The starting design was a 64-residue minibinder that laid its first helix across a HEPN domain-containing protein, with a loop and its second helix also reaching the target.

Target sequence: MAKLPFTKQELTRAWRDATAVSNVEARQNPHRLLLFYAVECGLKAVFLTQRNLDIIDEDNAVILSHDLNKIANLVLLPKAQLLPEGVSMKNCNINKTSTPRNCHVSQLNQVWRYGGKLTGPGTITDLMLEQKLLQINAWINKEL

Starting binder: MTKEEEKRLLELLEKYKKDADFIVEFNISMYKETGKAYEGDDPDAPDDYKEYLRLLAKFIRETL

The predicted pose of the binder on its target:
Amino acid sequence: MAKLPFTKQELTRAWRDATAVSNVEARQNPHRLLLFYAVECGLKAVFLTQRNLDIIDEDNAVILSHDLNKIANLVLLPKAQLLPEGVSMKNCNINKTSTPRNCHVSQLNQVWRYGGKLTGPGTITDLMLEQKLLQINAWINKEL
Amino acid sequence: MTKEEEKRLLELLEKYKKDADFIVEFNISMYKETGKAYEGDDPDAPDDYKEYLRLLAKFIRETL
């Protein structure tokens, strides 16, 4: 079963709309989730723009995923603006055992969808990632 | 910053060196964009981590 194709115009609209809804003063996880998806759509729209393409076909759909850094590298986002490849959620108890939860950057949407929290001394937090996503979004706006 | 504070910050940077490059860059960027340095948001954090963030914020304000 082939993935659904989406046009540059649809991705740009999704980027713009999700950005607008996420733009509140005290963001919560649903707003961060929308910001995550906005950035994903925006990076995909930049990808199509740079390659003079109108639609994501099946070959590009396999390459373009929820891994925002993979898409960002394909569109040559400055290295200093990349998200960290991994972050950590608070350990949780599984069968009375404190279990680590290390998350790849491609799983940030899951963290925020299911009410996760990035916390801990010396770790990267939800606020830090939120601000990074805003920086990437500003870059996207200049590229489109 | 005093020399004692600088030595303490270096010790805490070593202790909290995981992701330190990202965290320091974030704190610098936040200060440049907002005029406010990040000093943490968890009152239950370990005392030395709170001290680390205060010293890092002081360093950033005095350097930039």

The binder's Phe22, Ile23, Phe26 and Tyr38 gathered around target Met128, while its Tyr16, Pro46 and Tyr49 met the target loop at Pro121 and Gly122. Binder Asp19 lay against target Ile124, Glu25 formed a salt bridge with target Lys132, and Ser29 and Glu33 hydrogen-bonded to target Gln135. All structures described here, and every gain, loss or lack of change in binding, were computed rather than measured.

Step 1 was D41E: a better binder, by prediction. Asp41, in the binder's loop, had made no stable contact, whereas Glu41 hydrogen-bonded to target Thr125 and rested against it and Leu127. The extra methylene probably brought the carboxylate within reach. Binder Glu25 lost its salt bridge to target Lys132, but D41E was carried forward as the running best.

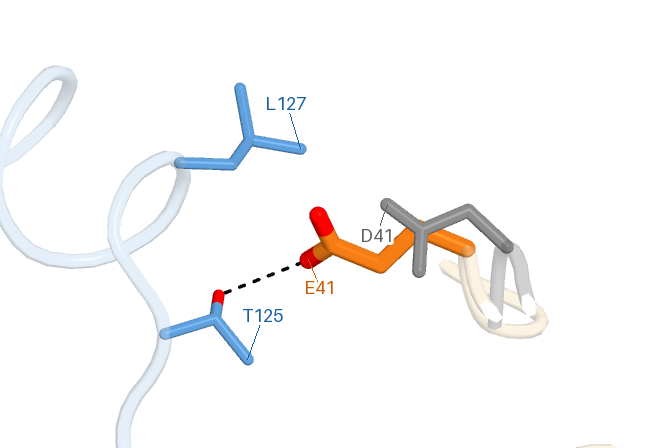
D41E beside target Thr125 and Leu127, with the old side chain in gray, the new one in orange and target residues in blue. The close-ups each come from a single predicted structure, whose polar contacts are dashed; the text goes by what most predictions agree on, which may be fewer bonds.

Step 2 introduced F26M/E41M/Y49L, which in silico lowered affinity for the target. Met41 gave up the hydrogen bond to target Thr125, and Leu49 touched target Thr123 instead of bonding to the Gly122 backbone. In the first helix, Met26 kept target Met128 and Gln131 but exchanged Leu127 for Lys132 and Gln135. The whole binder shifted, and no single mutation could be blamed.

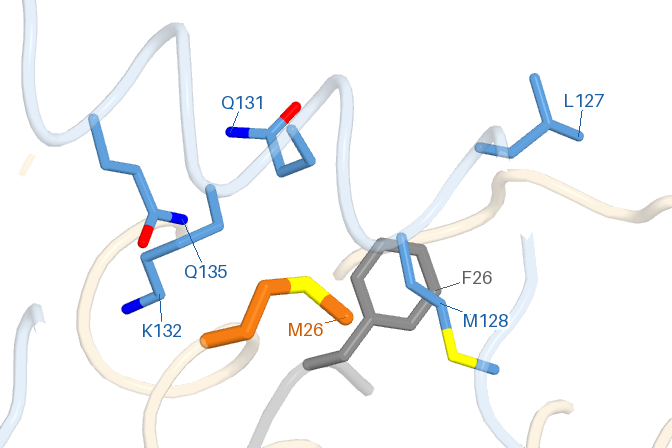
F26M with target Leu127, Met128, Gln131, Lys132 and Gln135.

Due to Y38F in step 3, the modelled interaction was severely undermined. Tyr38 in the binder's loop had leaned on target Met128; with phenylalanine there, the binder could not be placed reliably. Only a hydroxyl had been removed, which suggested that this group mattered, although no hydrogen bond to the target explained why.

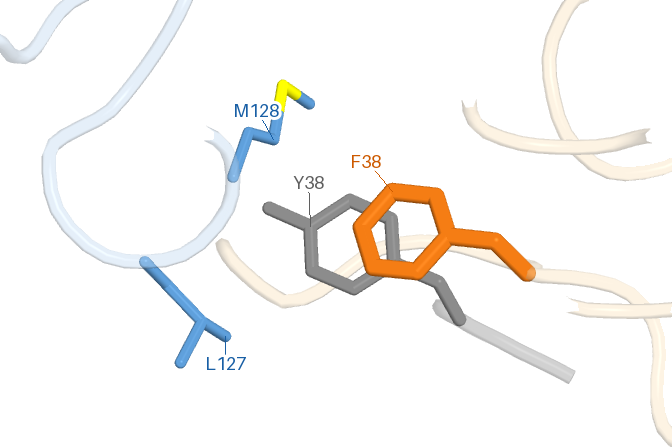
Y38F with target Leu127 and Met128.

Step 4 evaluated F22W. This binder was predicted to bind about as strongly as the running best. Trp22, in the first helix, retained the phenylalanine's contacts with target Pro84, Ile124, Met128 and Lys132, and added a hydrogen bond to the Leu82 backbone, as an indole NH can. Nearby contacts rearranged, perhaps offsetting that bond, and the mutation was set aside.

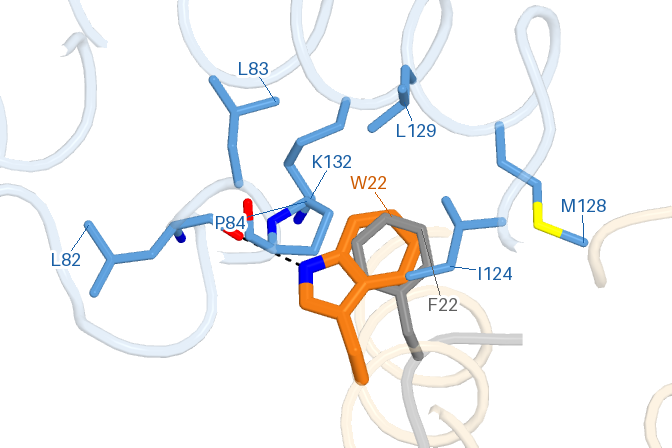
F22W among target Leu82, Pro84, Ile124, Met128 and Lys132.

As a variant of the running best, Y49S in step 5 was computed to be a much weaker binder. Tyr49 had reached from the second helix to cover target Pro121 and Gly122 and bond to the Gly122 backbone. Serine only grazed that loop. Binder Asp42 gained a hydrogen bond to target Thr119, apparently too little to replace the ring in this setting.

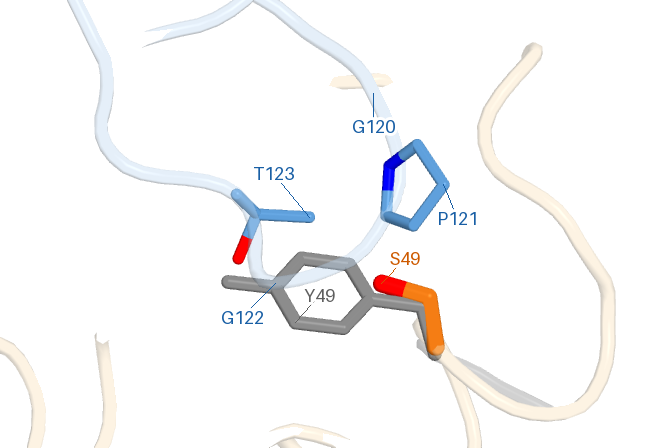
Y49S near target Gly120 through Thr123, with the old binder laid onto the new pose.

With Y52F in step 6, predicted binding weakened sharply. Neither side chain at this second-helix position held a lasting contact with the target. Even so, binder Tyr16 lost target Pro121, and binder Ile23 lost target Gly122 and Thr123. The hydroxyl may have supported the binder's own structure, but the contacts gave no direct explanation.

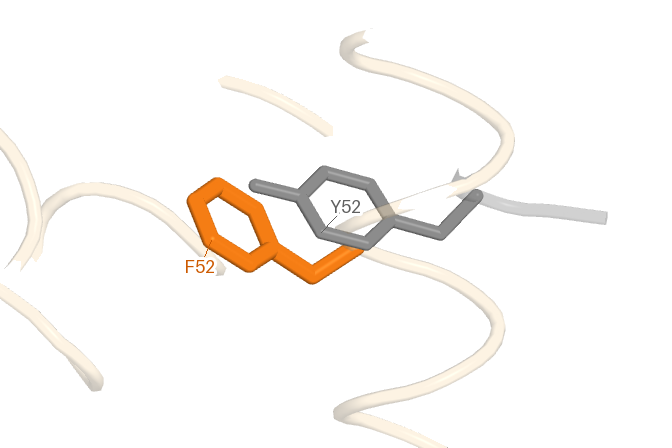
Y52F, with no target residue close enough to be drawn.

Step 7 was F26Q: a far worse binder in the model. Phe26 had lain against target Leu127, Met128 and Gln131. Glutamine stayed on Met128 and hydrogen-bonded to target Gln135 and the Lys132 backbone, while binder Tyr16 and Ile23 lost contacts with the target loop. The new polar bonds probably could not repay the loss of a hydrophobic surface beside Met128.

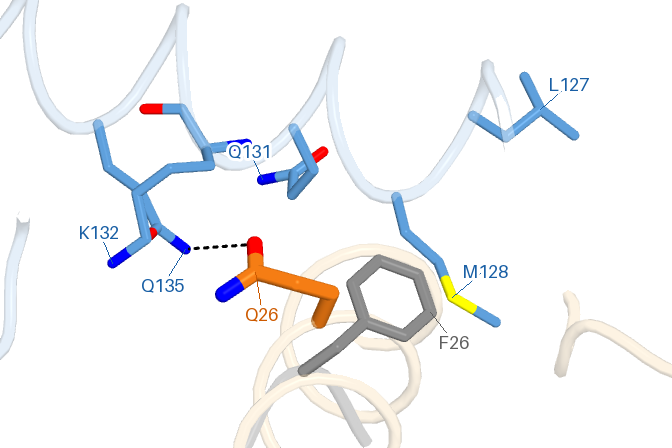
F26Q with target Leu127, Met128, Gln131, Lys132 and Gln135.

In silico, V24I/Y49S in step 8 greatly lowered affinity for the target. Position 24, in the first helix, stayed out of the interface as either valine or isoleucine. Ser49 kept none of the tyrosine's hold on target Pro121 and Gly122. Given step 5, the serine was the likely cause, and Ile24 offered no rescue.

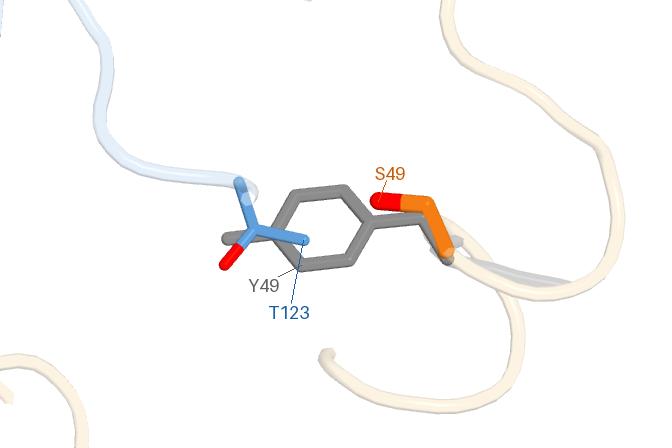
Y49S near target Thr123, with the old binder superposed on the new pose.

Due to F22W/S29Q in step 9, the predicted interaction was reinforced. Trp22 again bonded to the target's Leu82 backbone and now also touched Leu129. Further along the first helix, Gln29 traded the serine's hydrogen bond to target Gln135 for contact with Ala80 and Gln81. Since F22W alone had been neutral, the gain seemed to need the longer Gln29, by itself or together with the tryptophan. Both mutations joined D41E in the running best.

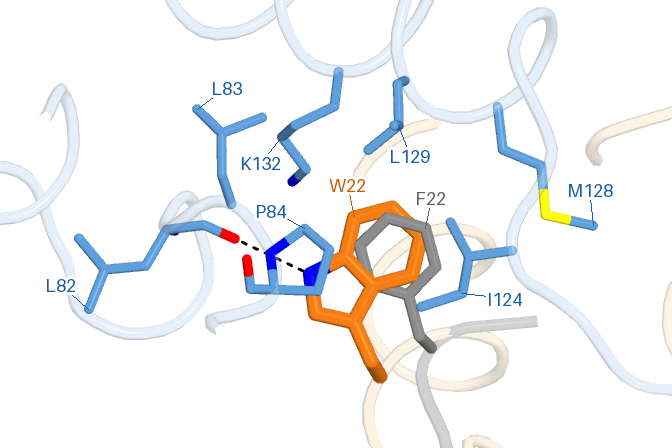
F22W among target Leu82, Pro84, Ile124, Met128, Leu129 and Lys132.

Step 10 evaluated D19S/D21P/Y49S. This binder was expected to bind more strongly than the running best. In the first helix, Ser19 kept the aspartate's contact with target Ile124 and added a hydrogen bond to the Gly122 backbone, while position 21 remained outside the interface. Ser49 also bonded to that backbone, replacing a tyrosine that had touched target Gly122 and bonded to the Thr123 backbone. Binder Asp42 gained target Thr125, and binder Lys18 lost a bond to target Ser88.

Small hydroxyl side chains at both 19 and 49 may have fitted the target loop in a way that Ser49 alone had not. The background had also changed since step 5, however, and the proline's share was unknown. All three mutations were carried forward.

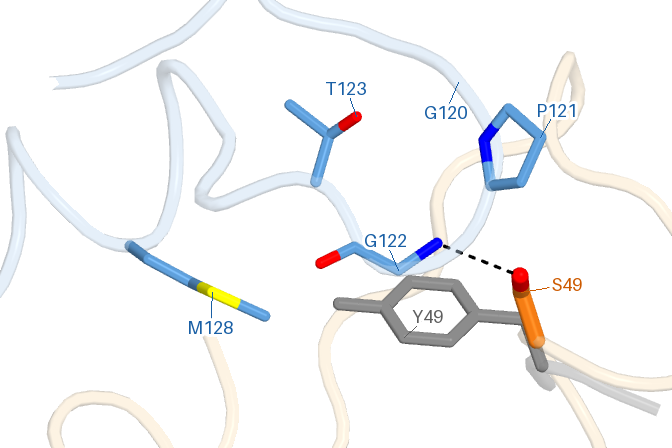
Y49S with target Gly120 through Thr123 and Met128.

As a variant of the running best, E33Q/Y38M in step 11 was a much weaker binder by prediction. Glu33, in the first helix, had been hydrogen-bonded to target Gln81, whereas Gln33 rested on Gln135. Met38 kept the tyrosine's contacts with target Leu127 and Met128 and added Gln131, but binder Asp42 lost its bond to target Thr119 and its contact with Thr125. The pair may have unsettled the binder's loop.

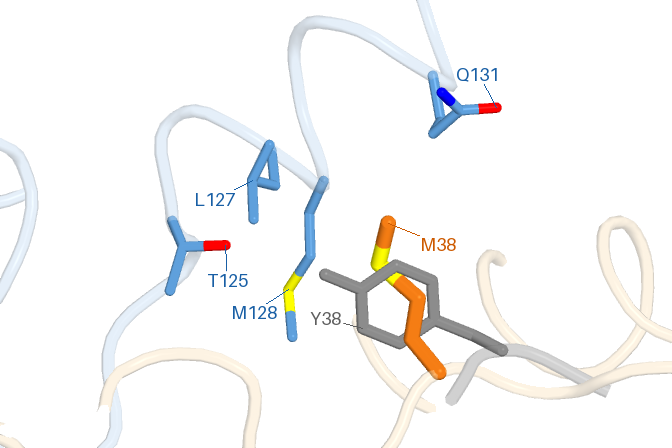
Y38M with target Thr125, Leu127, Met128 and Gln131.

With I23H in step 12, computed binding fell steeply. Ile23 had sat in the first helix against target Ile124 and Met128. Histidine kept both and hydrogen-bonded to the side chain and backbone of target Thr123, while contacts made by binder Tyr16, Tyr38 and Asp42 rearranged. Burying a polar ring against hydrophobic side chains probably cost more than the bonds returned.

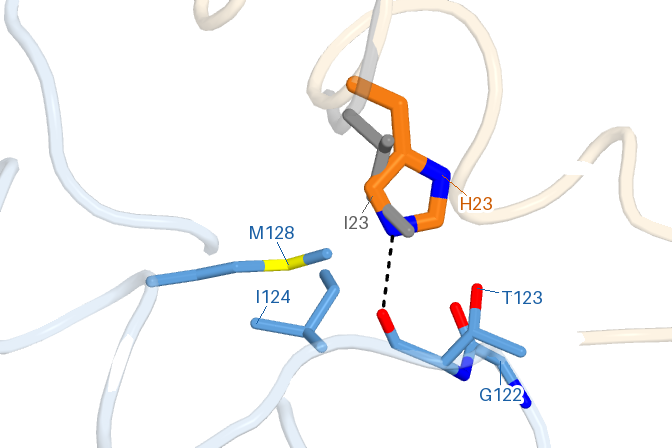
I23H with target Gly122, Thr123, Ile124 and Met128.

Step 13 was Y38L/D42N: a far worse binder, as modelled. Tyr38 had covered target Leu127 and Met128, and Asp42 had hydrogen-bonded to target Thr119 and the Gly120 backbone. With both loop residues changed, no dependable binding arrangement emerged. Losing the tyrosine could have been enough, judging by step 3, so the cost of removing the aspartate's charge stayed unresolved.

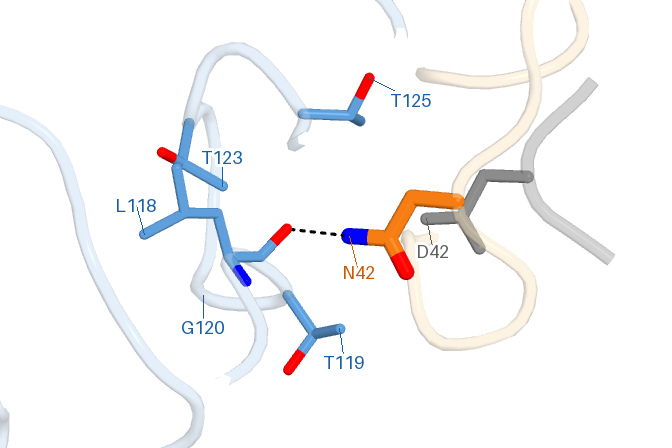
D42N with target Leu118, Thr119, Gly120, Thr123 and Thr125.

In silico, Y38M alone in step 14 markedly lowered affinity. Methionine still reached target Leu127 and Met128, but binder Glu33 lost its bond to target Gln81 and binder Asp42 left target Thr125. A flexible hydrophobic chain apparently could not stand in for the rigid, hydroxyl-bearing ring. This mutation was sufficient to account for the large drop in step 11.

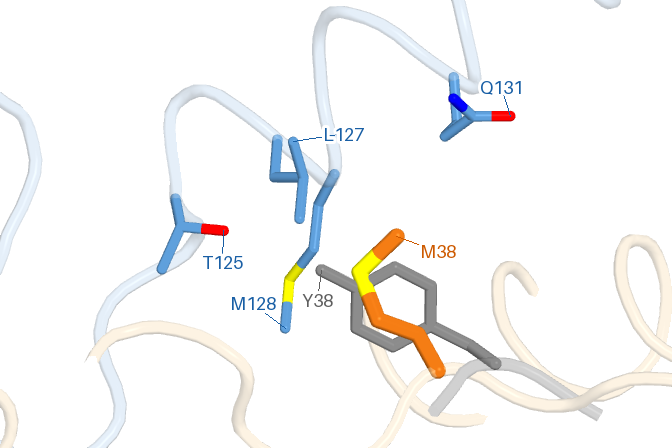
Y38M beside target Thr125, Leu127, Met128 and Gln131.

Under F26L in step 15, the predicted interaction was essentially undisturbed. Leucine held target Met128 and Lys132 and released Gln131, which binder Tyr38 picked up. Set against F26Q in an earlier background, this suggested that position 26 needed hydrophobic bulk more than aromaticity. The running best kept Phe26.

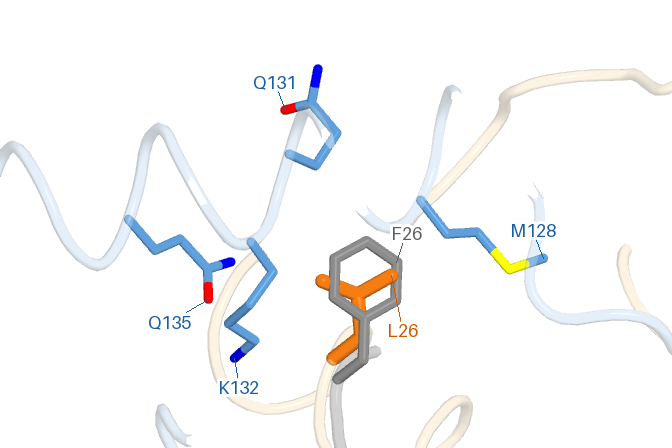
F26L with target Met128, Gln131, Lys132 and Gln135.

Step 16 evaluated E33D. This binder was computed to bind about as well as the running best. The shorter aspartate lost the hydrogen bond to target Gln81 and only brushed that residue and Gln135. The bond therefore seemed to contribute little, as is common for polar contacts that compete with water. Glu33 was retained.

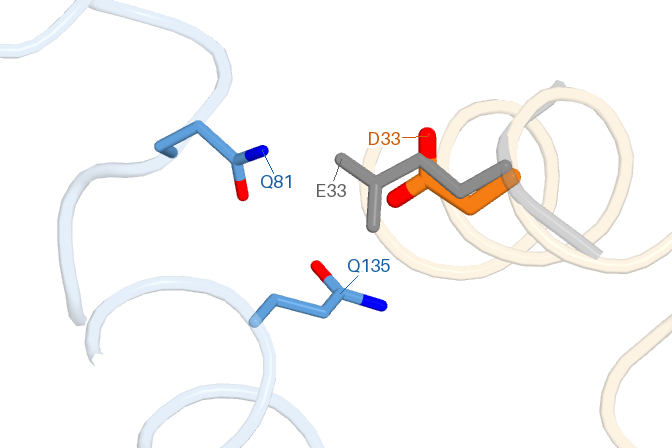
E33D with target Gln81 and Gln135.

As a variant of the running best, E25Y/P46E/S49G in step 17 was predicted to be a far weaker binder. Tyr25 touched target Ala80 just as the glutamate had. In the binder's loop, Glu46 scarcely reached target Pro121, where Pro46 had nestled, and Gly49 lost the serine's bond to the target's Gly122 backbone. A looser grip on that target loop was a plausible cause, though none of the mutations was tested alone.

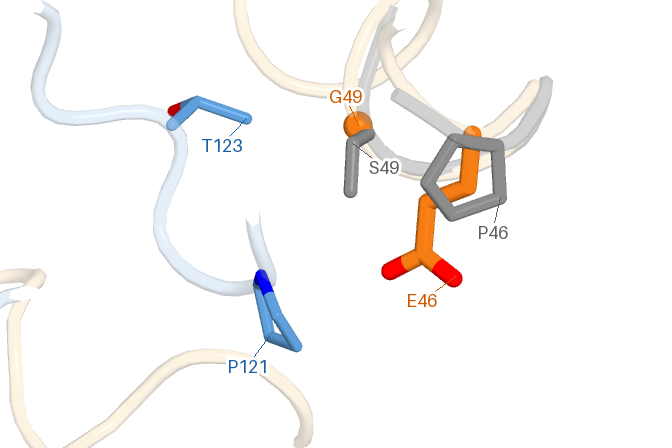
S49G and P46E near target Pro121 and Thr123, with the old binder laid onto the new pose.

The best design overall came from step 10. It carried D19S/D21P/F22W/S29Q/D41E/Y49S and was predicted to bind far better than the start, with a confidently modelled interface.

Final binder: MTKEEEKRLLELLEKYKKSAPWIVEFNIQMYKETGKAYEGEDPDAPDDSKEYLRLLAKFIRETL

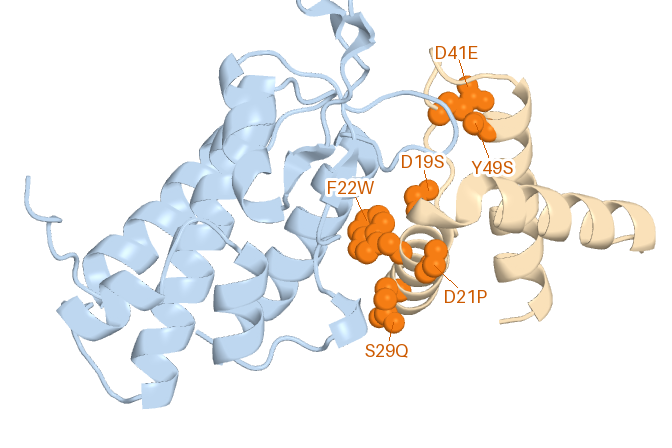
The final complex, with the target in pale blue, the binder in pale orange and side chains that differ from the start as orange spheres.

The predictions favored a hydrophobic face around target Met128, built from binder positions 22, 23, 26 and 38. Position 22 accepted phenylalanine or tryptophan, and the tryptophan, which bonded to the target's Leu82 backbone, was part of a gain only alongside Gln29. Position 23 preferred isoleucine to histidine, and position 26 took phenylalanine or leucine. Position 38 called for tyrosine, with neither phenylalanine nor methionine an adequate substitute.

Along the target loop from Lys117 to Thr125, the predictions favored close packing and well-placed polar groups. Binder Tyr16 and Pro46 covered target Pro121, Ser19 and Ser49 bonded to the target's Gly122 backbone, Asp42 bonded to target Thr119 and Gly120, and Asp44 paired with target Lys117. Glutamate at binder position 41 helped when introduced, although it held no steady contact in the final complex.

The changes to avoid, by these estimates, were polar replacements at binder positions 23 and 26 even when they added hydrogen bonds, removal of the hydroxyl from Tyr38 or Tyr52, and shrinking Tyr49 without the accompanying changes of the final design.